Q: What chemical problem does this site pose?

A: The target, a TonB-dependent receptor plug domain from Chitinophaga, offers a strand edge with backbone groups available for pairing, flanked by hydrophobic and charged side chains. A binder has to accommodate all three. Nothing here is measured: structures and outcomes alike are predictions.

Q: These are the starting sequences.

Target: MKLFTGICCLLLMGAGAKAQEAADDAVQVYVVDSVEVESSAVNNIGPDQIAMITIARGRKTIEKFGERAANGVFYLETKPFARKRYNRLFSNLSPAYAAALQKLGSDSSFRYIMGDSVLTTNLESQLAAIEPRDITEVKVLTDPAQLKQYGLKEGEIGVVVKTK

Binder: LDKEQLKKLSKIYKAFTKKGSSVEPVPFNNKNSFFVVVVDDDDDPSKRSIFEFDADSLAYRKIK

Folding the sequences together gives this model.
Amino acid sequence: MKLFTGICCLLLMGAGAKAQEAADDAVQVYVVDSVEVESSAVNNIGPDQIAMITIARGRKTIEKFGERAANGVFYLETKPFARKRYNRLFSNLSPAYAAALQKLGSDSSFRYIMGDSVLTTNLESQLAAIEPRDITEVKVLTDPAQLKQYGLKEGEIGVVVKTK
Amino acid sequence: LDKEQLKKLSKIYKAFTKKGSSVEPVPFNNKNSFFVVVVDDDDDPSKRSIFEFDADSLAYRKIK
Repeated sequence: MKLFTGICCLLLMGAGAKAQEAADDAVQVYVVDSVEVESSAVNNIGPDQIAMITIARGRKTIEKFGERAANGVFYLETKPFARKRYNRLFSNLSPAYAAALQKLGSDSSFRYIMGDSVLTTNLESQLAAIEPRDITEVKVLTDPAQLKQYGLKEGEIGVVVKTK
Repeated sequence: LDKEQLKKLSKIYKAFTKKGSSVEPVPFNNKNSFFVVVVDDDDDPSKRSIFEFDADSLAYRKIK
């Protein structure tokens, strides 16, 4: 009866199985900005505020959350949270970065550089997605000649993030 | 994210864990996007994929 609607594969064509398997595969654990939440809390977060979503599974995930995480964990970092996290990460890796951040109170005048490119769009996403263990250097540029090389203005602070 | 957006993300996750997933390429001109990272096995660094999602339409592309 309902067996013919939305069945997405050859599975059980003769058996009359349900149209989908998603209910048994559903992620049951949601974490927003390092706080475990009900899935409905994600409804309050607009896509324009999101830096990064991570959907992860495996042994480490099950060790942390138990069997309810068997289908994975949905992590969400908002832009403000992601910014604080990579500001801290870069401060721990570079005393010059830490000093500049403390002096200025924020990274609003920082220009981030990966490879040969100054990051402009979705910058929180790109920085948030860097695996910390992949970072080989965080270099601060304040010299006018170096800033000009990247098309940056005097007074801006260049931050080169090098990865493996 | 509303429940239709979450369902779309769940389908992408499921498709990449089942192999043979279909990923529609979309040229990104949008200045507002976010990344979705899928970790299929957190013990294996090679099991990490990165997608870029347009924040308005949720069109997506695989980056890595």

How do they fit together?

A: The binder's first strand pairs with the target's from Ala51 to Arg57, with its first helix alongside. Each design makes substitutions in the incumbent, the best binder so far, and is compared with it.

Q: What happens with Leu1 to Met, Asp2 to Thr, Tyr13 to Ile and Thr17 to Ile?

A: The design scores above the starting binder and becomes the incumbent. Met1 preserves packing against target Val42, Pro47 and Ile50, while Thr2 and the helix's new isoleucines only graze the target. The binder's strand slips by one residue, so Val36 and Val38 take over pairing from Phe35 and Val37. No single substitution can be credited.

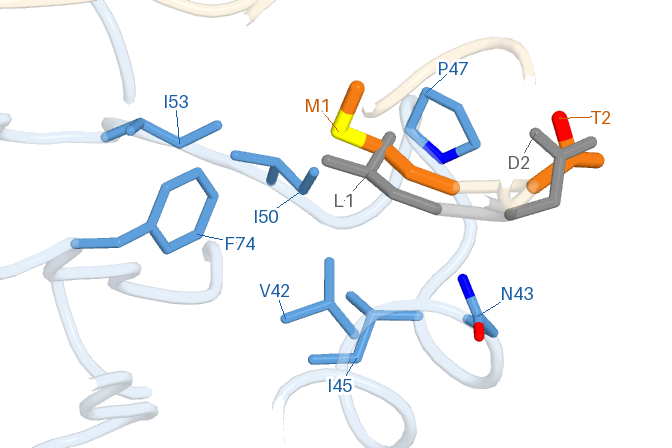
Leu1 to Met and Asp2 to Thr near target Val42, Asn43 and Pro47, with old side chains gray, new ones orange and target residues blue. Dashes in these pictures mark polar contacts in a single prediction; only those that persist from model to model count as bonds in the text.

Q: Met1 to Tyr with Asp40 to Val?

A: Predicted affinity decreases sharply. Tyr1 packs against target Pro47 and Ile50 but loses the terminus's hydrogen bonds to Val42, Asn43 and Ile45; perhaps a rigid ring fits less readily than methionine. In the shifted pose, loop residue 40 also gives up its backbone bond to target Ile55.

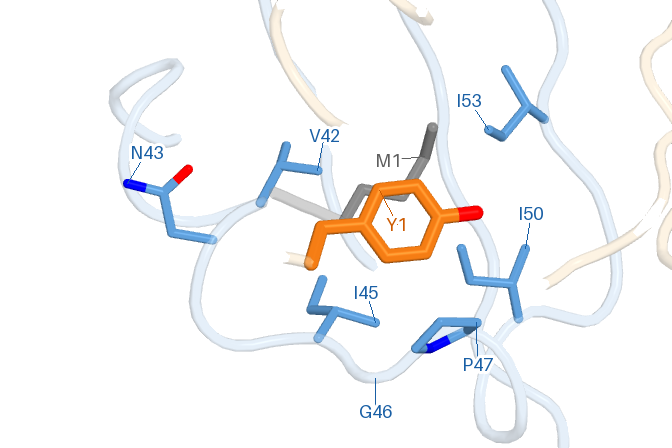
Met1 to Tyr beside target Val42, Pro47 and Ile50.

Q: How about Val37 to Ala, Asp42 to Gly, Ile50 to Leu and Ala55 to Leu?

A: These are predicted to destabilize the complex greatly. Binder Asp42 hydrogen-bonds to the backbone of target Arg59, Lys60 and Thr61, as suits a carboxylate at a helix's start. Glycine loses that network, plausibly outweighing Ala37's new strand pairing and Leu50's contact with target Ala129. Leu55 stays against target Pro47.

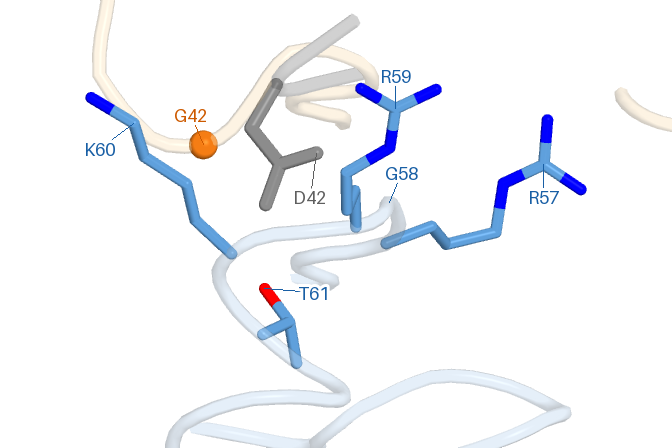
Asp42 to Gly beside target Arg57 through Thr61.

Q: And Phe34 to Gln with Asp42 to Gln?

A: This scores below the incumbent. Gln42 keeps backbone pairing with target Arg57 and a bond to Thr61, but loses those to Arr59 and Lys60, perhaps because it is longer and neutral. On the strand, Gln34 hydrogen-bonds to target Asn122 but lacks the ring's packing there, so either substitution may contribute.

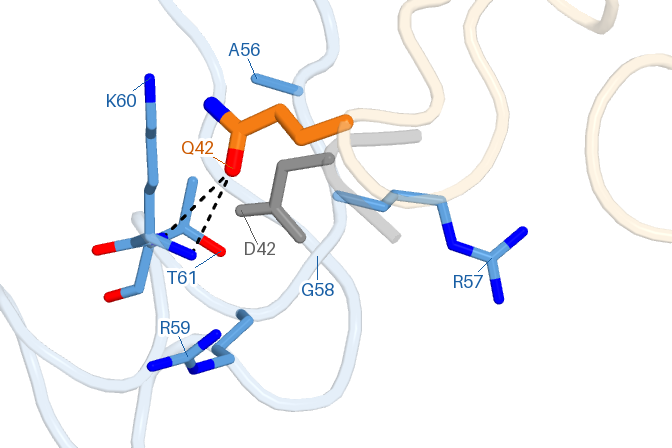
Asp42 to Gln near target Arg57, Lys60 and Thr61.

Q: What of Lys18 to Leu and Lys47 to Val?

A: Predicted affinity decreases. Neither the helix position nor the loop position contacts the target consistently, before or after, so contacts do not explain the result. Removing two positive charges might matter indirectly.

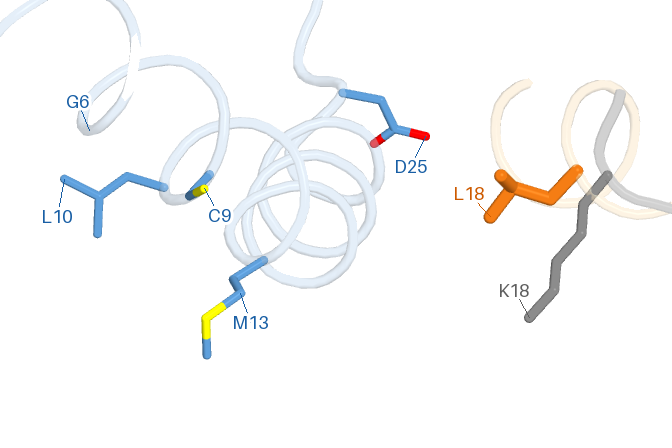
Lys18 to Leu, with target Leu10, Met13 and Asp25.

Q: Suppose Gln5 goes to Glu, Phe34 to Tyr, Val38 to Ile and Ala55 to Val?

A: The combination is predicted to destabilize the complex. As the binder shifts, Tyr34 moves from target Asn122 to Ile50 and Ile53, and residue 38 loses its strand pairing. Glu5 leaves target Pro47, while Val55 remains against it. Binder Leu6 also parts from target Phe74, so the cost may be spread widely.

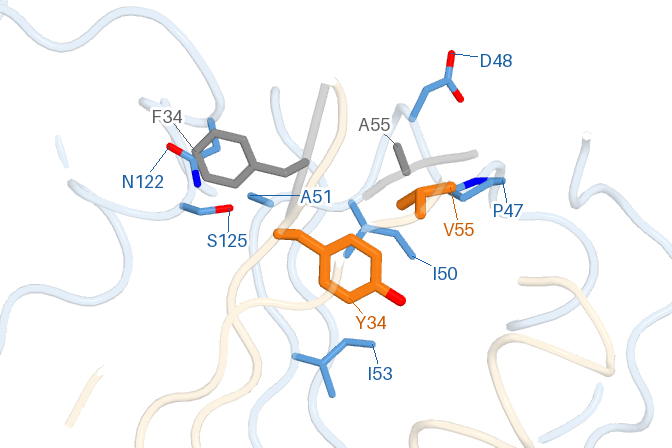
Phe34 to Tyr and Ala55 to Val near target Pro47, Ile50 and Ile53.

Q: How do the loop substitutions Asn30 to Asp and Asn32 to Glu fare?

A: They score far below the incumbent. Glu32 gains a salt bridge to target Lys79 but also lies against target Asp48, while Asp30 has no lasting contact. Crowding like charges, or the accompanying shift in pose, may cost more than the bridge returns.

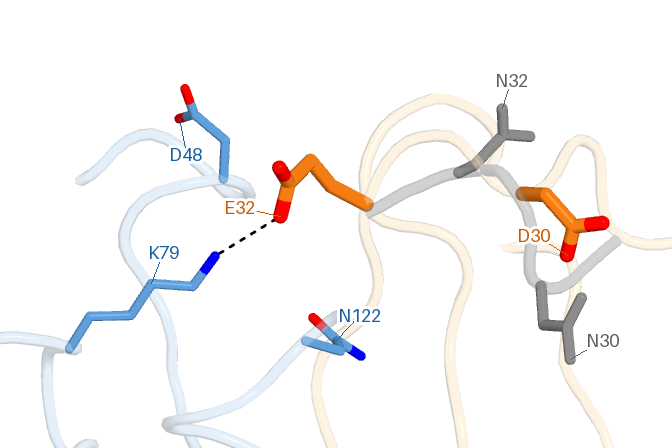
Asn32 to Glu and Asn30 to Asp, with target Asp48, Lys79 and Asn122.

Q: Leu6 to Gln together with Val39 to Leu?

A: Predicted affinity decreases. On the helix, Gln6 trades packing against target Phe74 for contact with Val42 and a hydrogen bond to Ser39's backbone. Leu39 gains pairing with target Ile55 and Arg57 as the pose moves. Losing hydrophobic cover over the phenylalanine is a plausible cost.

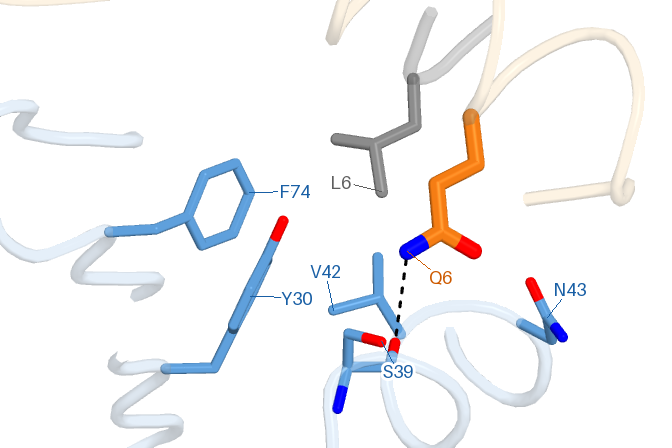
Leu6 to Gln among target Ser39, Val42 and Phe74.

Q: What about Ser33 to Arg, Val36 to Ala, Asp41 to Phe and Arg48 to Glu?

A: A large destabilization is predicted. On the binder's second strand, Arg48's salt bridge to target Glu131 becomes a repulsive pairing of acids. Ala36 loses strand bonds and packing against target Met52, Ser125 and Ala129. These losses apparently outweigh Arg33's new contacts at target Asn122 and Phe41's around target Arg57.

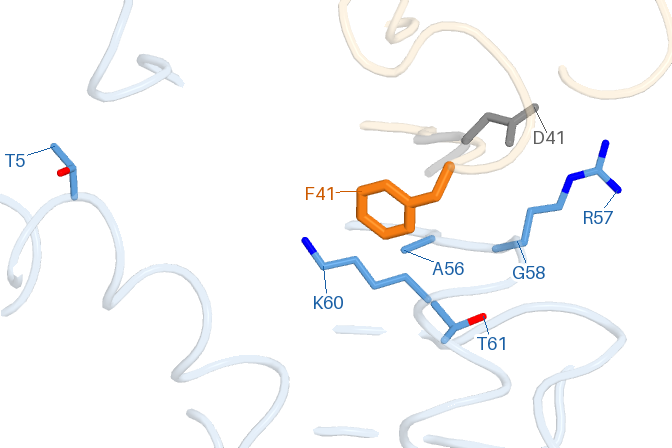
Asp41 to Phe near target Ala56, Arg57, Lys60 and Thr61.

Q: And Val38 to Leu with Asp40 to Ala?

A: The pair scores below the incumbent. Leu38 rests on target Ile55 but loses valine's backbone pairing and its packing against Met52 and Thr54. Ala40 only brushes target Arg57. Leucine's lower preference for strands may contribute, though the whole pose moves.

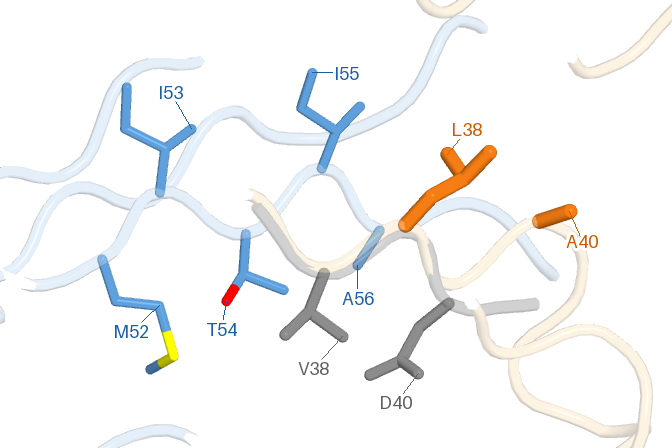
Val38 to Leu and Asp40 to Ala along target Met52 through Ala56.

Q: What if Val38 goes to Thr and Asp40 to Val?

A: Predicted affinity is essentially unchanged, and the incumbent stays. Thr38, branched like valine, keeps the bonds to target Ile53 and Ile55 but packs less. Val40 may compensate by packing against target Thr54 and Ala56 and pairing with Ile55 and Arg57. Its tolerance here points toward Tyr1 in the earlier loss.

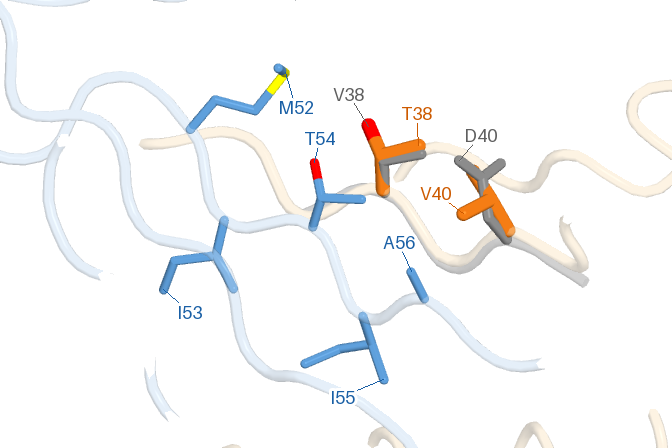
Val38 to Thr and Asp40 to Val along target Met52 through Ala56.

Q: How about Leu6 to Ile, Asn30 to Glu, Phe35 to Ser and Asp56 to Lys?

A: This is predicted to destabilize the complex. Ile6 loses target Phe74, and Ser35 replaces aromatic packing on target Ile50 and Ile53 with strand pairing and a bond to Ser125. Glu30's backbone reaches target Asn122, while Lys56 stays clear. The polar gains seem not to repay the lost packing.

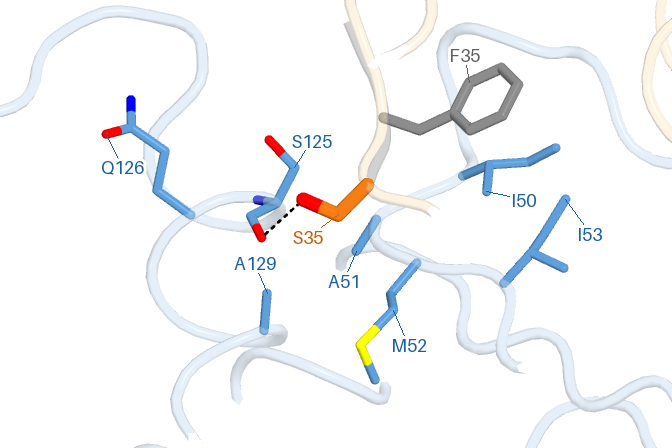
Phe35 to Ser near target Ile50, Ile53 and Ser125.

Q: Ile17 to Met, Phe34 to His, Asp40 to Ser and Asp41 to Ile?

A: The design scores level with the incumbent and is not carried forward. His34 preserves phenylalanine's contacts with target Asn122 and Ser125, suggesting another ring can serve. Met17 packs against target Arg57, Ser40 pairs with it and Ile41 skims it, but binder Asp42 loosens its hold on target Gly58 and Lys60.

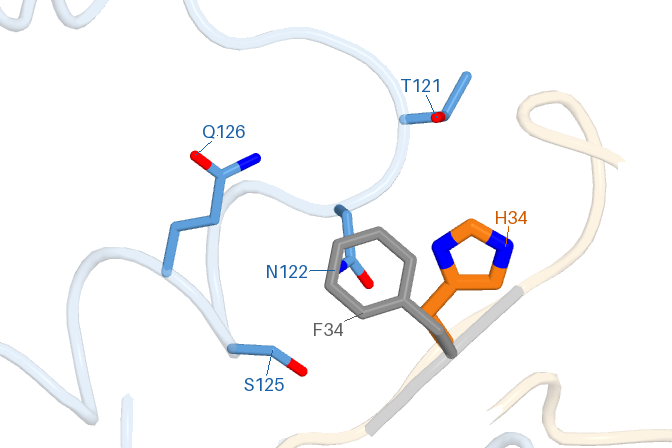
Phe34 to His beside target Asn122 and Ser125.

Q: What follows from Lys31 to Gly, Phe35 to Ser, Ala55 to Pro and Asp56 to Lys?

A: Predicted affinity decreases. Ser35 again exchanges hydrophobic packing for hydrogen bonds in a shifted pose. Gly31 hardly reaches the target, and Pro55 keeps alanine's contact with target Pro47. The lost ring is a likely cause, although contact-free Lys56 accompanies serine both times.

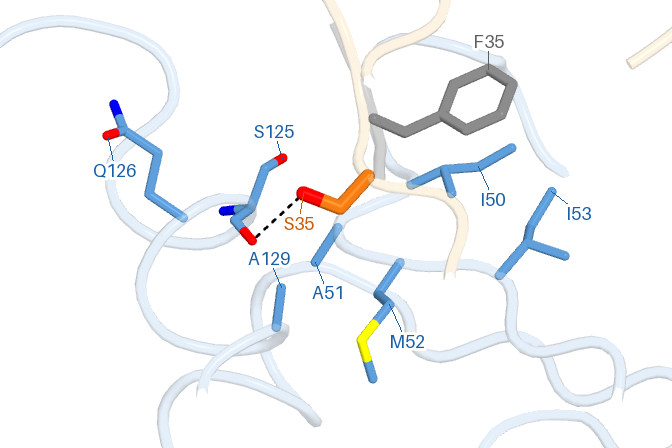
Phe35 to Ser with target Ala51, Met52, Ile53 and Ser125.

Q: And Lys18 to His, Asp41 to Gln, Asp42 to Trp and Asp43 to Thr?

A: They score below the incumbent. Trp42 packs against target Arg57, Gly58, Arg59 and Ile62 but loses aspartate's hydrogen bonds, which Gln41 only partly replaces. Thr43 lets go of target Arg59, and His18 makes marginal contact. Bulk seems a poor exchange for acids beside this basic patch.

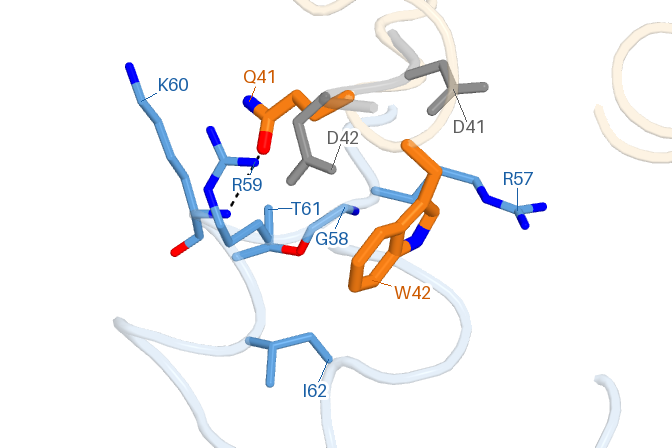
Asp42 to Trp and Asp41 to Gln near target Arg57 through Ile62, with the old binder overlaid on the new pose.

Q: What about Ile13 to Met, Phe35 to Gln, Val39 to Ile and Asp40 to Glu?

A: The set is predicted to destabilize the complex. Gln35 leaves the packing on target Ile50 and Ile53 for Ser125 and Ala129. Met13 packs on target Ile55, and Ile39 and Glu40 bond to Arg57, but binder Val36 loses its pairing with target Ala51. A polar residue at 35 again accompanies a loss.

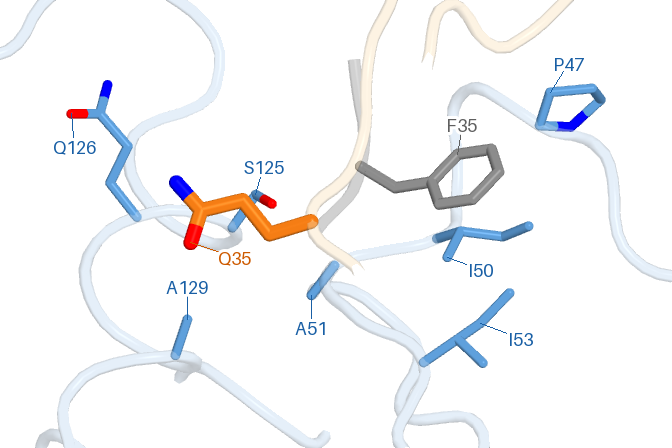
Phe35 to Gln near target Ile53, Ser125 and Ala129.

Q: Ser10 to Gln with Asp40 to Ala?

A: Predicted affinity increases, making this the new incumbent. Where serine had no lasting contact, Gln10 reaches from the helix to hydrogen-bond with target Tyr30 and pack against Phe74. Ala40 loses the backbone bond to target Ile55 as the strand returns to its starting alignment. Since Ala40 also appears in a lower-scoring design, Gln10 is the likelier contributor, though it is never tested alone.

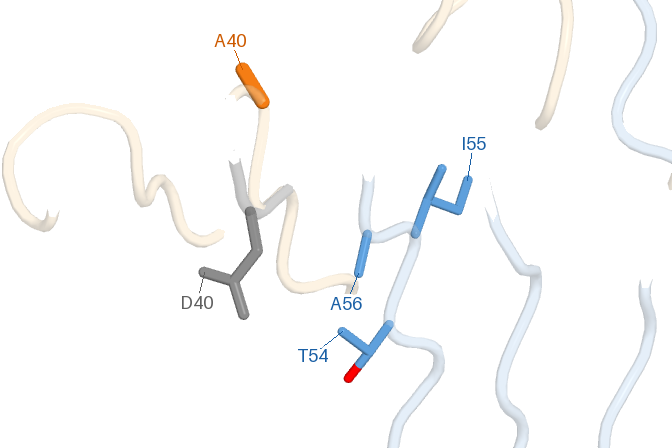
Asp40 to Ala near target Thr54, Ile55 and Ala56.

Q: Which design is best overall?

A: That one, which carries Met1, Thr2, Gln10, Ile13, Ile17 and Ala40. It scores far above the starting binder, and its interface is predicted with confidence.

Final binder: MTKEQLKKLQKIIKAFIKKGSSVEPVPFNNKNSFFVVVVADDDDPSKRSIFEFDADSLAYRKIK

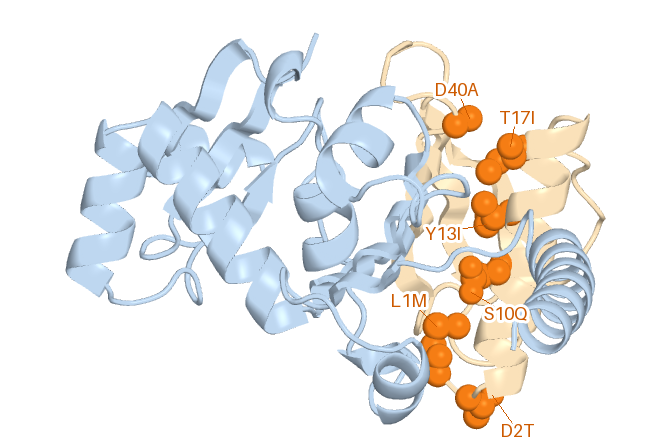
The final complex, with the target pale blue, the binder pale orange and side chains that differ from the start as orange spheres.

Q: What does this target want from a binder?

A: The predictions favor a strand whose Phe35, Val37 and Val39 pair with target Ala51 through Arg57, with a ring at 34 and hydrophobic bulk at 35. They favor a flexible hydrophobic residue at 1 against target Val42 and Ile50, Leu6 over target Phe74, and glutamine's reach from 10 to target Tyr30.

Around that core, the best model places binder Asp42 at the target helix beginning at Arg59, binder Asp43 and Arg48 opposite target Arg59 and Glu131, and binder Lys14 and Lys18 by target Asp25. Position 40 accepts several side chains.

Because substitutions come in groups, individual preferences remain inferences. With that limit, the predictions argue against tyrosine at 1, polar residues at 6 or 35, replacing Asp42, and acids facing target Asp48 or Glu131.